Student: The target is a carboxypeptidase regulatory-like domain-containing protein from Mangrovimonas sp.

Its sequence is: MRKVVLVICLMVVSCKIDTQDVVLSGYIYDSESEKPIPNATLKIENWYYGNSPDESYTGYGLYDLTTDERGFYSVNLDTSAMINIWVIKEGYQKEFKSEKRPIKNEKINVYLKRVN

The starting minibinder is: QQPVDEDEARMLYSKIKRQLKAKGLPPVTYEQFKKYYSKNPELVLKMFKEGDEDFAEKIADAVRKAQ

Computed backbone of the complex, before any changes:
């Protein structure tokens, strides 16, 4: 009994933890000029475990955002274990970012390279 | 084969499984996908990062052909 309880506790502590109430935010910049990029589109994929019985991600959320005049974006995620971000702006190469195990105030900035 | 990041492999598989189900296409197993991904990590990640709607279909076809 005690050895089984210890193994179960270790498995629970080491696996499948979501972060609650994540504020994801950041700025999008032109990689050459370092100026902010307004009206860039972010497509955000938020994966979470929930009450997963088999170590799979049981759910995900999809968010479409645009940057403001300062190149800023922000979104609240009720629960999160992995965040994928695609940033799209005409004249720039599409950029991808991924963050595992986000913290409650997750900051992700992205630099876009111009297509020539 | 290099060991793959298990969290990343689970996320990729979850996306593939969900997209195949939504399109009514035949599934692949996690073990079939993980074997293919372990051999072709750069190709799978490149296709994933492109963000195309047919990512899961393309990967599933490649996984089946590799069997």
């Amino acid at each position: 009994m005690r050895k089984v309880v210890l193994v179960i506790c270790l498995m629970v502590v080491s696996c499948k933890i979501d972060t609650q109430d994540v504020v994801l935010s950041g700025y999008i910049y032109d990689s050459e000029s370092e100026k902010p990029i307004p009206n860039a589109t972010l497509k955000i994929e938020n994966w979470y475990y929930g009450n997963s019985p088999d170590e799979s991600y049981t759910g995900y959320g999809l968010y479409d955002l645009t940057t403001d005049e300062r190149g800023f974006y922000s979104v609240n995620l009720d629960t999160s274990a992995m965040i994928n971000i695609w940033v799209i702006k005409e004249g720039y190469q599409k950029e991808f970012k991924s963050e595992k195990r986000p913290i409650k105030n997750e900051k992700i900035n992205v630099y876009l390279k111009r297509v020539n | 084969q290099q060991p793959v990041d298990e969290d990343e492999a689970r996320m990729l598989y979850s996306k593939i499984k969900r997209q195949l189900k939504a399109k009514g296409l035949p599934p692949v197993t996690y073990e079939q996908f993980k074997k293919y991904y372990s051999k072709n990590p750069e190709l799978v990640l490149k296709m994933f990062k492109e963000g195309d709607e047919d990512f899961a279909e393309k990967i599933a076809d490649a996984v089946r052909k590799a069997q």

Tutor: The structures and effects on binding are all computed, so treat them as plausible estimates rather than measurements.

Student: With binder methionine 11 changed to tyrosine, does the variant still hold onto the target as well as before?

Tutor: No, it is predicted to hold on far less well. Met11, on the binder's first helix, nestles against the target's Trp47, Tyr57 and Met82, whereas the variant has no reliable placement. That hydrophobic patch probably suits a flexible side chain better than a bulky ring.

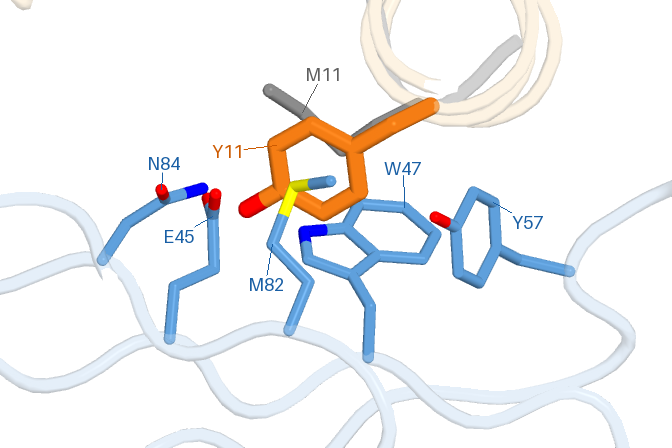
Methionine 11 to tyrosine is overlaid on the earlier pose near target Trp47, Tyr57 and Met82, with the old side chain gray, the new one orange and target residues blue. Here and below, any dashes link polar atoms that lie close in one sampled model; the text follows the consensus of the predictions, so the two can differ.

Student: Would aspartate 5 to tryptophan with lysine 15 to isoleucine be a step backward for this binder?

Tutor: Yes, predicted binding worsens greatly. Binder Asp5, in a loop, forms a salt bridge with target Lys100, while Lys15 on the first helix pairs with target Glu45 and leans on Trp47. Neither replacement can pair charges, which may explain why no clear binding arrangement emerges, though their effects cannot be separated.

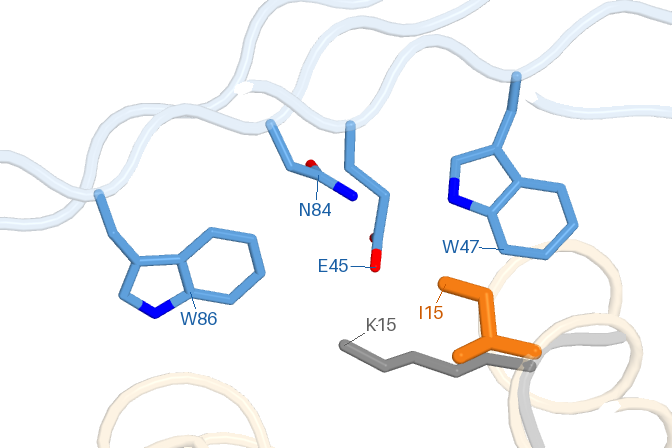
Lysine 15 to isoleucine is overlaid on the earlier pose near target Glu45 and Trp47.

Student: Would lysine 49 to glutamate tighten or loosen the grip on the target?

Tutor: Loosen it sharply, the prediction says. Lys49, on the binder's third helix, lies against target Phe96 and makes a backbone hydrogen bond to Trp86. The variant cannot be placed with any certainty. Glutamate has the same backbone, so its shorter, negative side chain is the likely problem.

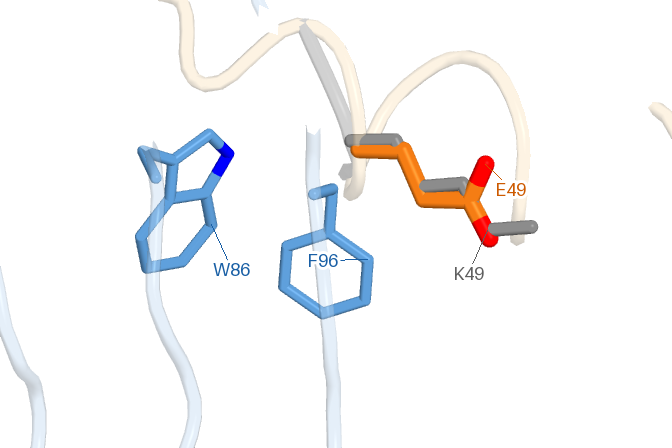
Lysine 49 to glutamate is shown with target Trp86 and Phe96.

Student: Tighter or looser binding after glutamate 50 to glutamine?

Tutor: Tighter, as modelled, and this becomes the working design. The substitution removes a negative charge from the third helix, but both residues make the same backbone hydrogen bond to target Lys94, so the contacts leave the gain unexplained.

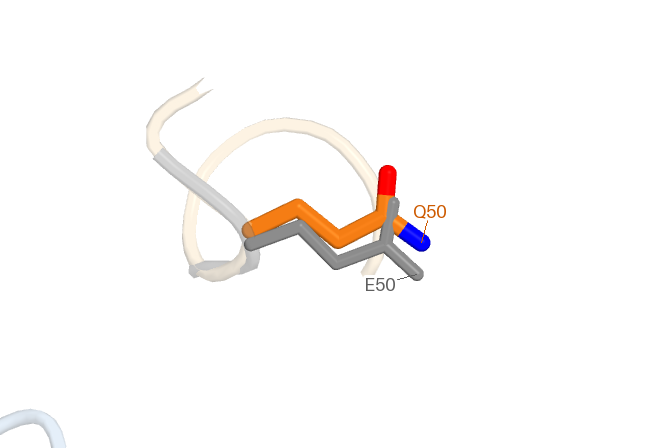
Glutamate 50 to glutamine is shown with no target residue close enough to draw.

Student: With aspartate 5 to glutamate and aspartate 7 to phenylalanine, does the binder hold on as well as the working design?

Tutor: No, its expected hold is much weaker, and its position becomes uncertain. In the working design, Asp7 on the first helix forms salt bridges with target Lys16 and Arg101 and a hydrogen bond with Tyr49. A large nonpolar ring may fit poorly among these polar groups, but the longer acid at binder position 5 could also be responsible.

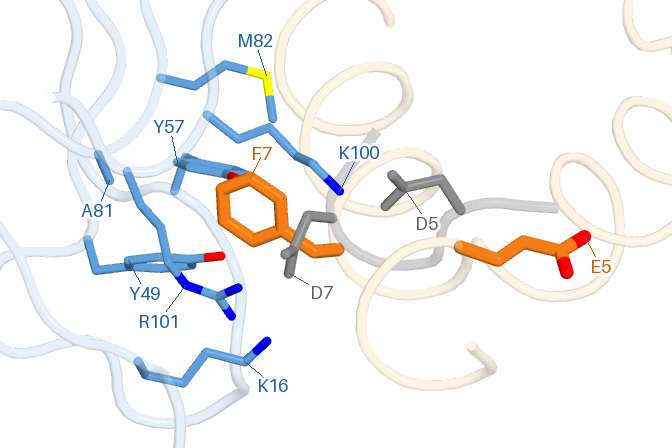
Aspartate 7 to phenylalanine and aspartate 5 to glutamate are overlaid on the earlier pose near target Lys16, Tyr49, Lys100 and Arg101.

Student: Would aspartate 7 to leucine with arginine 10 to glutamine set the binder back?

Tutor: Yes, a long way in predicted binding, with no dependable arrangement on the target. Leucine cannot make binder Asp7's polar contacts, and glutamine is a shorter, neutral replacement for Arg10, which rests on target Tyr57 from the same helix. Either substitution could matter.

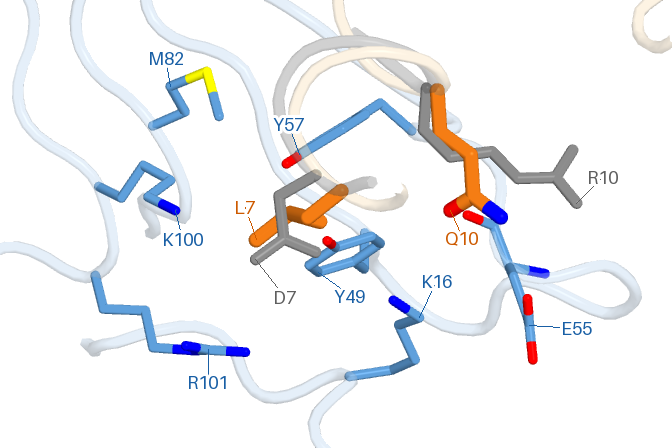
Aspartate 7 to leucine and arginine 10 to glutamine are overlaid on the earlier pose near target Lys16, Tyr49, Tyr57 and Arg101.

Student: Would serine 14 to aspartate with phenylalanine 48 to histidine tighten or loosen the grip?

Tutor: Tighten it, according to the prediction, and both join the working design. On the first helix, Ser14 touches target Trp47, whereas Asp14 meets target Ser56 and hydrogen bonds to the backbone of Tyr57. Binder Arg10 also gains contact with Glu55 and Ser56 in that target loop. On the third helix, His48 keeps phenylalanine's contacts with target Trp86 and Phe96. Better engagement of the loop may explain the gain, but this trial isolates neither substitution.

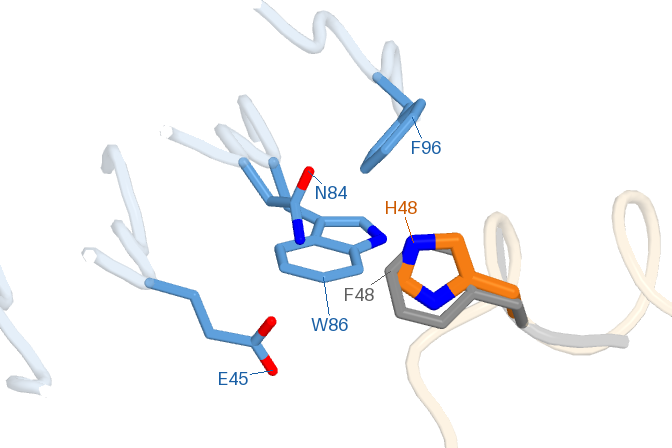
Phenylalanine 48 to histidine is shown with target Glu45, Asn84, Trp86 and Phe96.

Student: Tighter or looser after aspartate 14 to glutamate and glutamine 50 to methionine?

Tutor: Looser, as computed. Binder Glu14 sits against target Trp47, giving up aspartate's contacts with Ser56 and Tyr57, and binder Arg10 loses target Glu55. Binder Met50 keeps the backbone bond to target Lys94. The longer acid may fit the loop less neatly, although methionine could contribute.

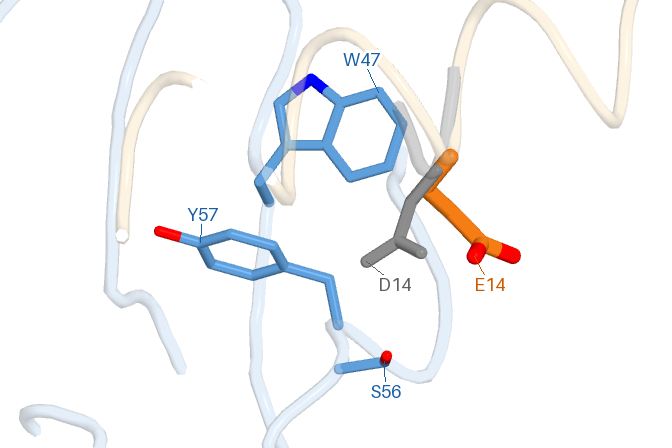
Aspartate 14 to glutamate is shown with target Trp47, Ser56 and Tyr57.

Student: Does the arginine 10 to lysine variant hold on as well as before?

Tutor: No, its predicted hold is far weaker. Binder Arg10 lies along target Glu55, Ser56 and Tyr57, while lysine only grazes Glu55. Binder Asp7 and Asp14 lose contacts with that loop too. Since the charge is unchanged, arginine's reach and broad, flat tip seem to be what counts.

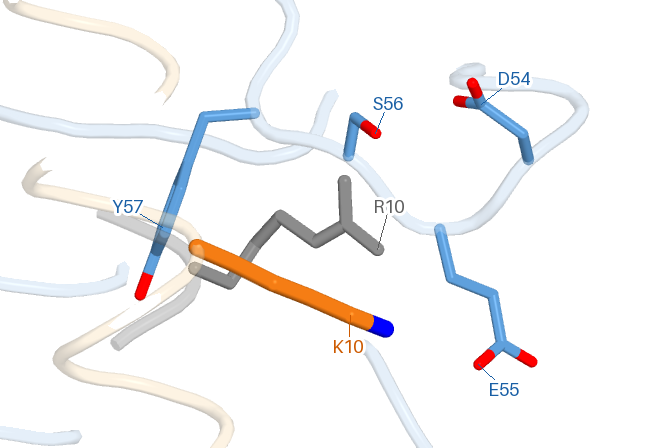
Arginine 10 to lysine is shown with target Glu55, Ser56 and Tyr57.

Student: Would aspartate 14 to lysine with lysine 49 to leucine be a step backward?

Tutor: Yes, modelled binding is much worse. Binder Lys14 lies against target Trp47, Tyr57 and Met82, without aspartate's hydrogen bond to the loop. Binder Leu49 leaves target Phe96 and meets Lys43, Trp86 and Ile88. The whole binder shifts: its Glu8 gains a salt bridge with target Lys94, but its Asp5 and Asp7 lose those with Lys100 and Lys16. The new contacts apparently fail to compensate.

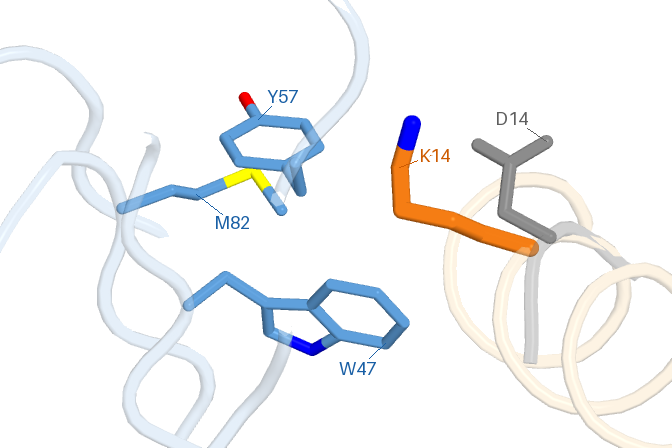
Aspartate 14 to lysine is shown near target Trp47, Tyr57 and Met82, with the old binder overlaid on the new pose.

Student: Would lysine 65 to alanine tighten or loosen the grip?

Tutor: Likely neither, going by the prediction. This position on the fourth helix has no lasting target contact with either side chain, and the working design keeps lysine.

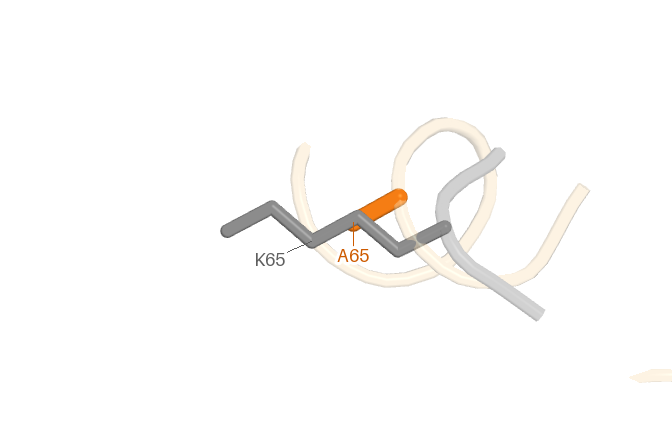
Lysine 65 to alanine is shown with no target residue close enough to draw.

Student: Tighter or looser after arginine 18 to serine and glutamine 50 to arginine?

Tutor: Looser, by prediction. Arg18 on the binder's first helix rests against target Trp47 and Tyr60 and hydrogen bonds to the backbone of Thr58, while serine merely brushes Tyr60. Binder Arg50 retains the backbone bond to target Lys94. Lost reach at position 18 is a plausible cause, though it is not isolated here.

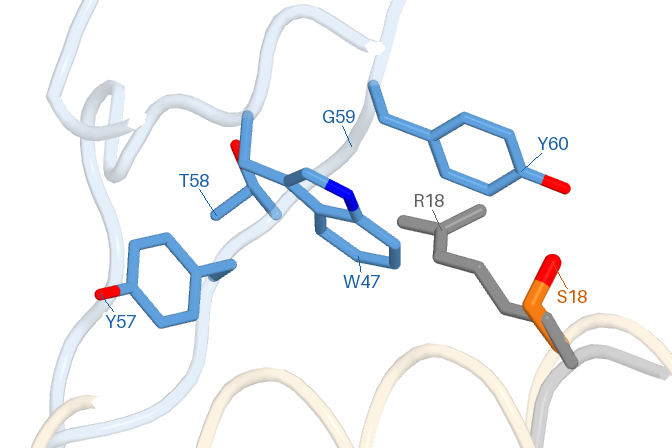
Arginine 18 to serine is shown with target Trp47, Thr58 and Tyr60.

Student: Does the binder hold on as well with its aspartate 54 changed to asparagine?

Tutor: Yes, about as well in the prediction. Neither residue at this loop position steadily touches the target. Binder Asp7 loses its contact with target Lys100 at no apparent cost, and the substitution is not carried forward.

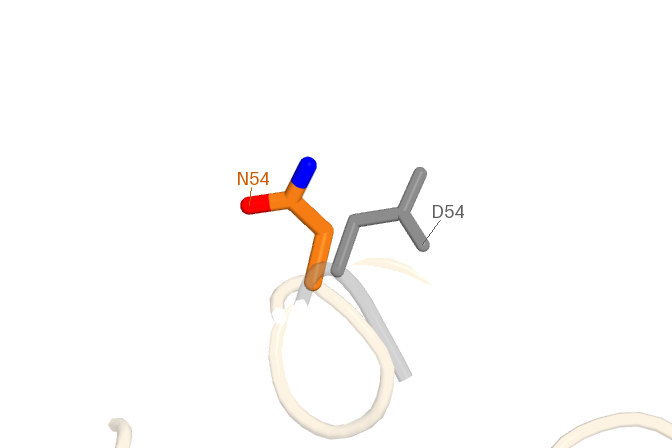
Aspartate 54 to asparagine is shown with no target residue close enough to draw.

Student: Would methionine 11 to phenylalanine be a step backward?

Tutor: Yes, a large one in computed binding. Phenylalanine still touches target Trp47, Tyr57 and Met82, but binder Arg10 loses target Glu55, and binder Asp7 leaves target Lys100 and swaps its backbone bond to Tyr57 for another hydrogen bond. Together with the tyrosine trial, this suggests that a rigid ring here disturbs how the helix sits, even without a hydroxyl.

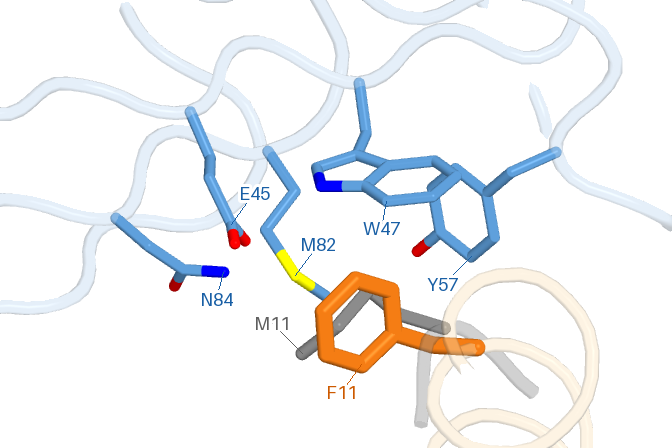
Methionine 11 to phenylalanine is shown with target Trp47, Tyr57 and Met82.

Student: Would arginine 18 to lysine with lysine 49 to arginine tighten or loosen the grip?

Tutor: The expected grip loosens. Yet binder Lys18 keeps the contacts with target Trp47, Thr58 and Tyr60, and binder Arg49 those with Trp86 and Phe96. Binder Asp7 loses target Lys100, but that also happens harmlessly in the asparagine trial, so the contacts do not account for this result.

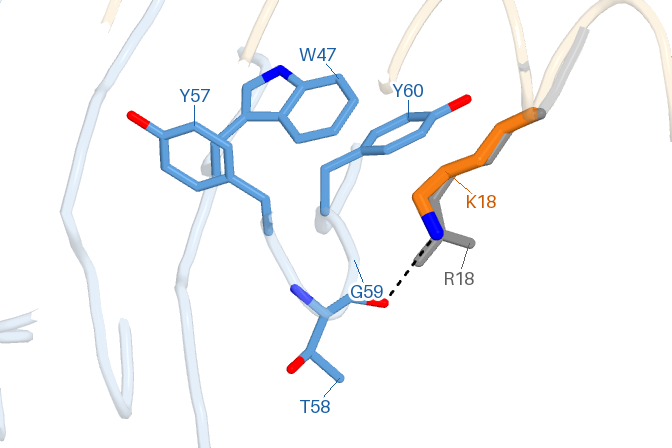
Arginine 18 to lysine is shown with target Trp47, Thr58 and Tyr60.

Student: Tighter or looser after glycine 51 to methionine?

Tutor: Neither, really, as modelled. Gly51, in a binder loop, hardly reaches target Trp86, whereas methionine lies against Lys43, Trp86 and Lys94. The added contact brings no clear benefit, so glycine stays.

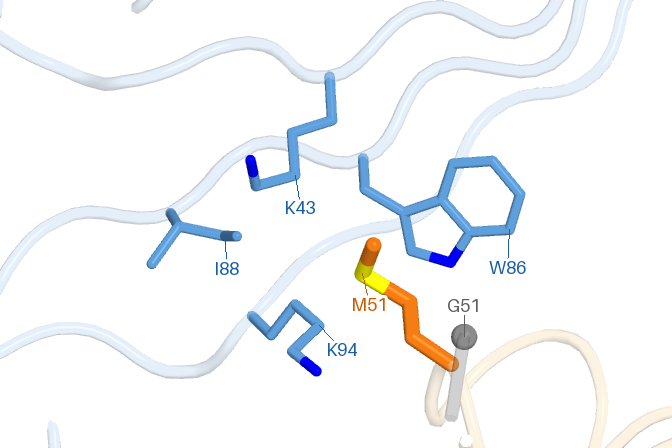
Glycine 51 to methionine is shown with target Lys43, Trp86 and Lys94.

Student: Does the aspartate 7 to alanine variant hold on as well as before?

Tutor: Yes, its predicted hold is about the same. Alanine keeps the backbone bond to target Tyr57 but gives up the salt bridges with Lys16 and Arg101, the hydrogen bond with Tyr49 and the contact with Lys100. Those interactions therefore look dispensable here, and the earlier losses involving binder position 7 may reflect bulky replacements or the accompanying substitutions. The working design retains aspartate.

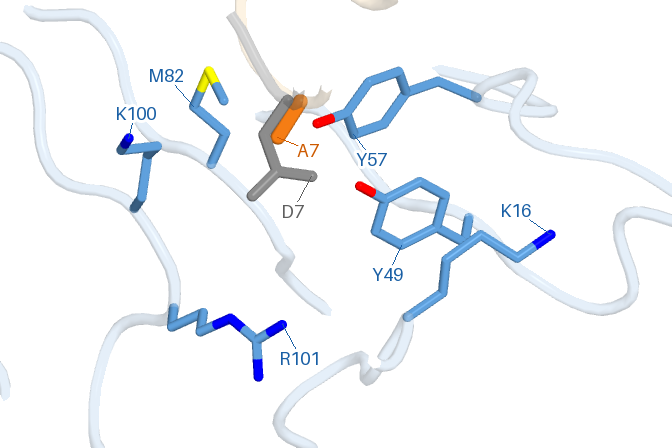
Aspartate 7 to alanine is shown with target Lys16, Tyr49, Tyr57, Lys100 and Arg101.

Student: Would lysine 15 to serine with arginine 18 to serine set the binder back?

Tutor: Yes, predicted binding falls steeply, and no trustworthy placement remains. Both long side chains normally lie on target Trp47, with lysine also pairing with target Glu45 and arginine reaching Thr58 and Tyr60. Serines are presumably too short for these roles, though the share of each is unknown.

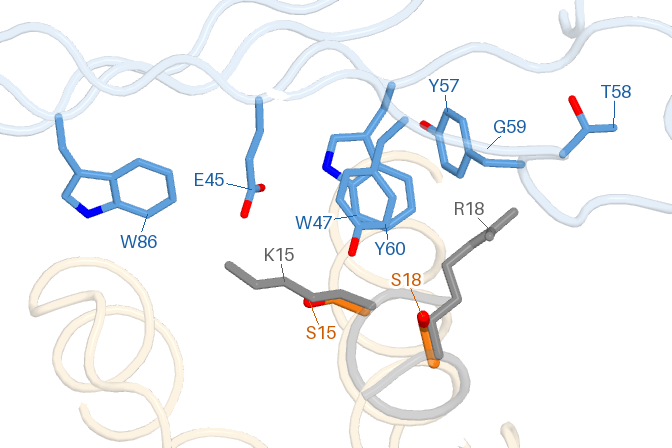
Lysine 15 to serine and arginine 18 to serine are shown with target Glu45, Trp47, Thr58 and Tyr60.

Student: Would the binder's valine 4 to isoleucine and methionine 47 to isoleucine tighten or loosen its grip?

Tutor: Tighten it, the prediction says, and both enter the working design. Position 4 is in a loop and position 47 in the third helix, and neither has a lasting target contact before or after. An effect on the binder's own fold is conceivable, but the contacts offer no explanation.

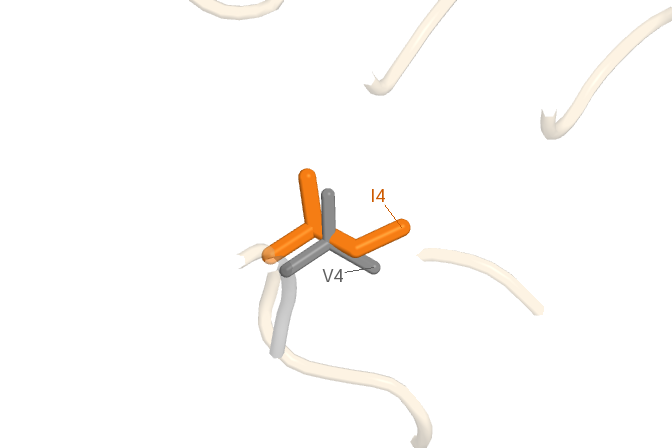
Valine 4 to isoleucine is shown with no target residue close enough to draw.

Student: Which design comes out best overall?

Tutor: This working design, which is predicted to bind far better than the start, with a confidently modelled interface. It carries valine 4 to isoleucine, serine 14 to aspartate, methionine 47 to isoleucine, phenylalanine 48 to histidine and glutamate 50 to glutamine.

Its sequence is: QQPIDEDEARMLYDKIKRQLKAKGLPPVTYEQFKKYYSKNPELVLKIHKQGDEDFAEKIADAVRKAQ

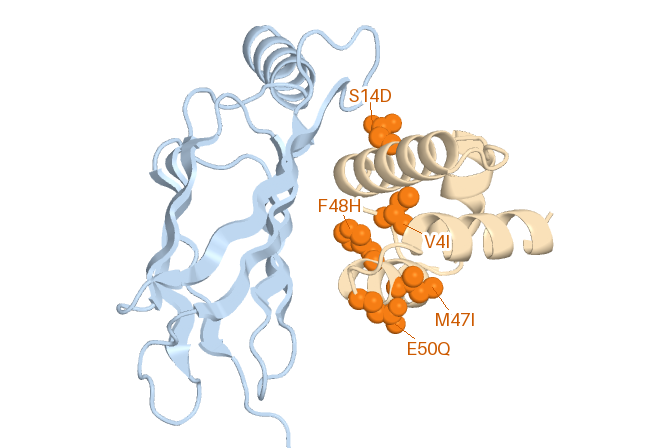
The whole final complex is shown with the target pale blue, the binder pale orange and the side chains that differ from the start as orange spheres.

Student: What does this target want from a binder?

Tutor: The predictions favor a first helix fitted against target Trp47 and the loop from Glu55 to Tyr57. The clearest preferences are the binder's flexible, hydrophobic Met11 and its long, flat-tipped Arg10. Paired substitutions also suggest a short acid at binder position 14 to meet the loop's backbone, lysine at 15 to pair with target Glu45, and arginine at 18 to span target Trp47 and Tyr60.

On the third helix, they favor histidine at 48 and lysine at 49 against target Trp86 and Phe96, and glutamine over glutamate at 50, whose backbone bonds to target Lys94. Binder Asp5 and Asp7 face positive target residues, although alanine serves about as well at 7, and isoleucines at 4 and 47 are favored as a pair.

The predictions argue against aromatic rings at binder position 11, lysine at 10, glutamate at 49, and shortening 15 and 18 together.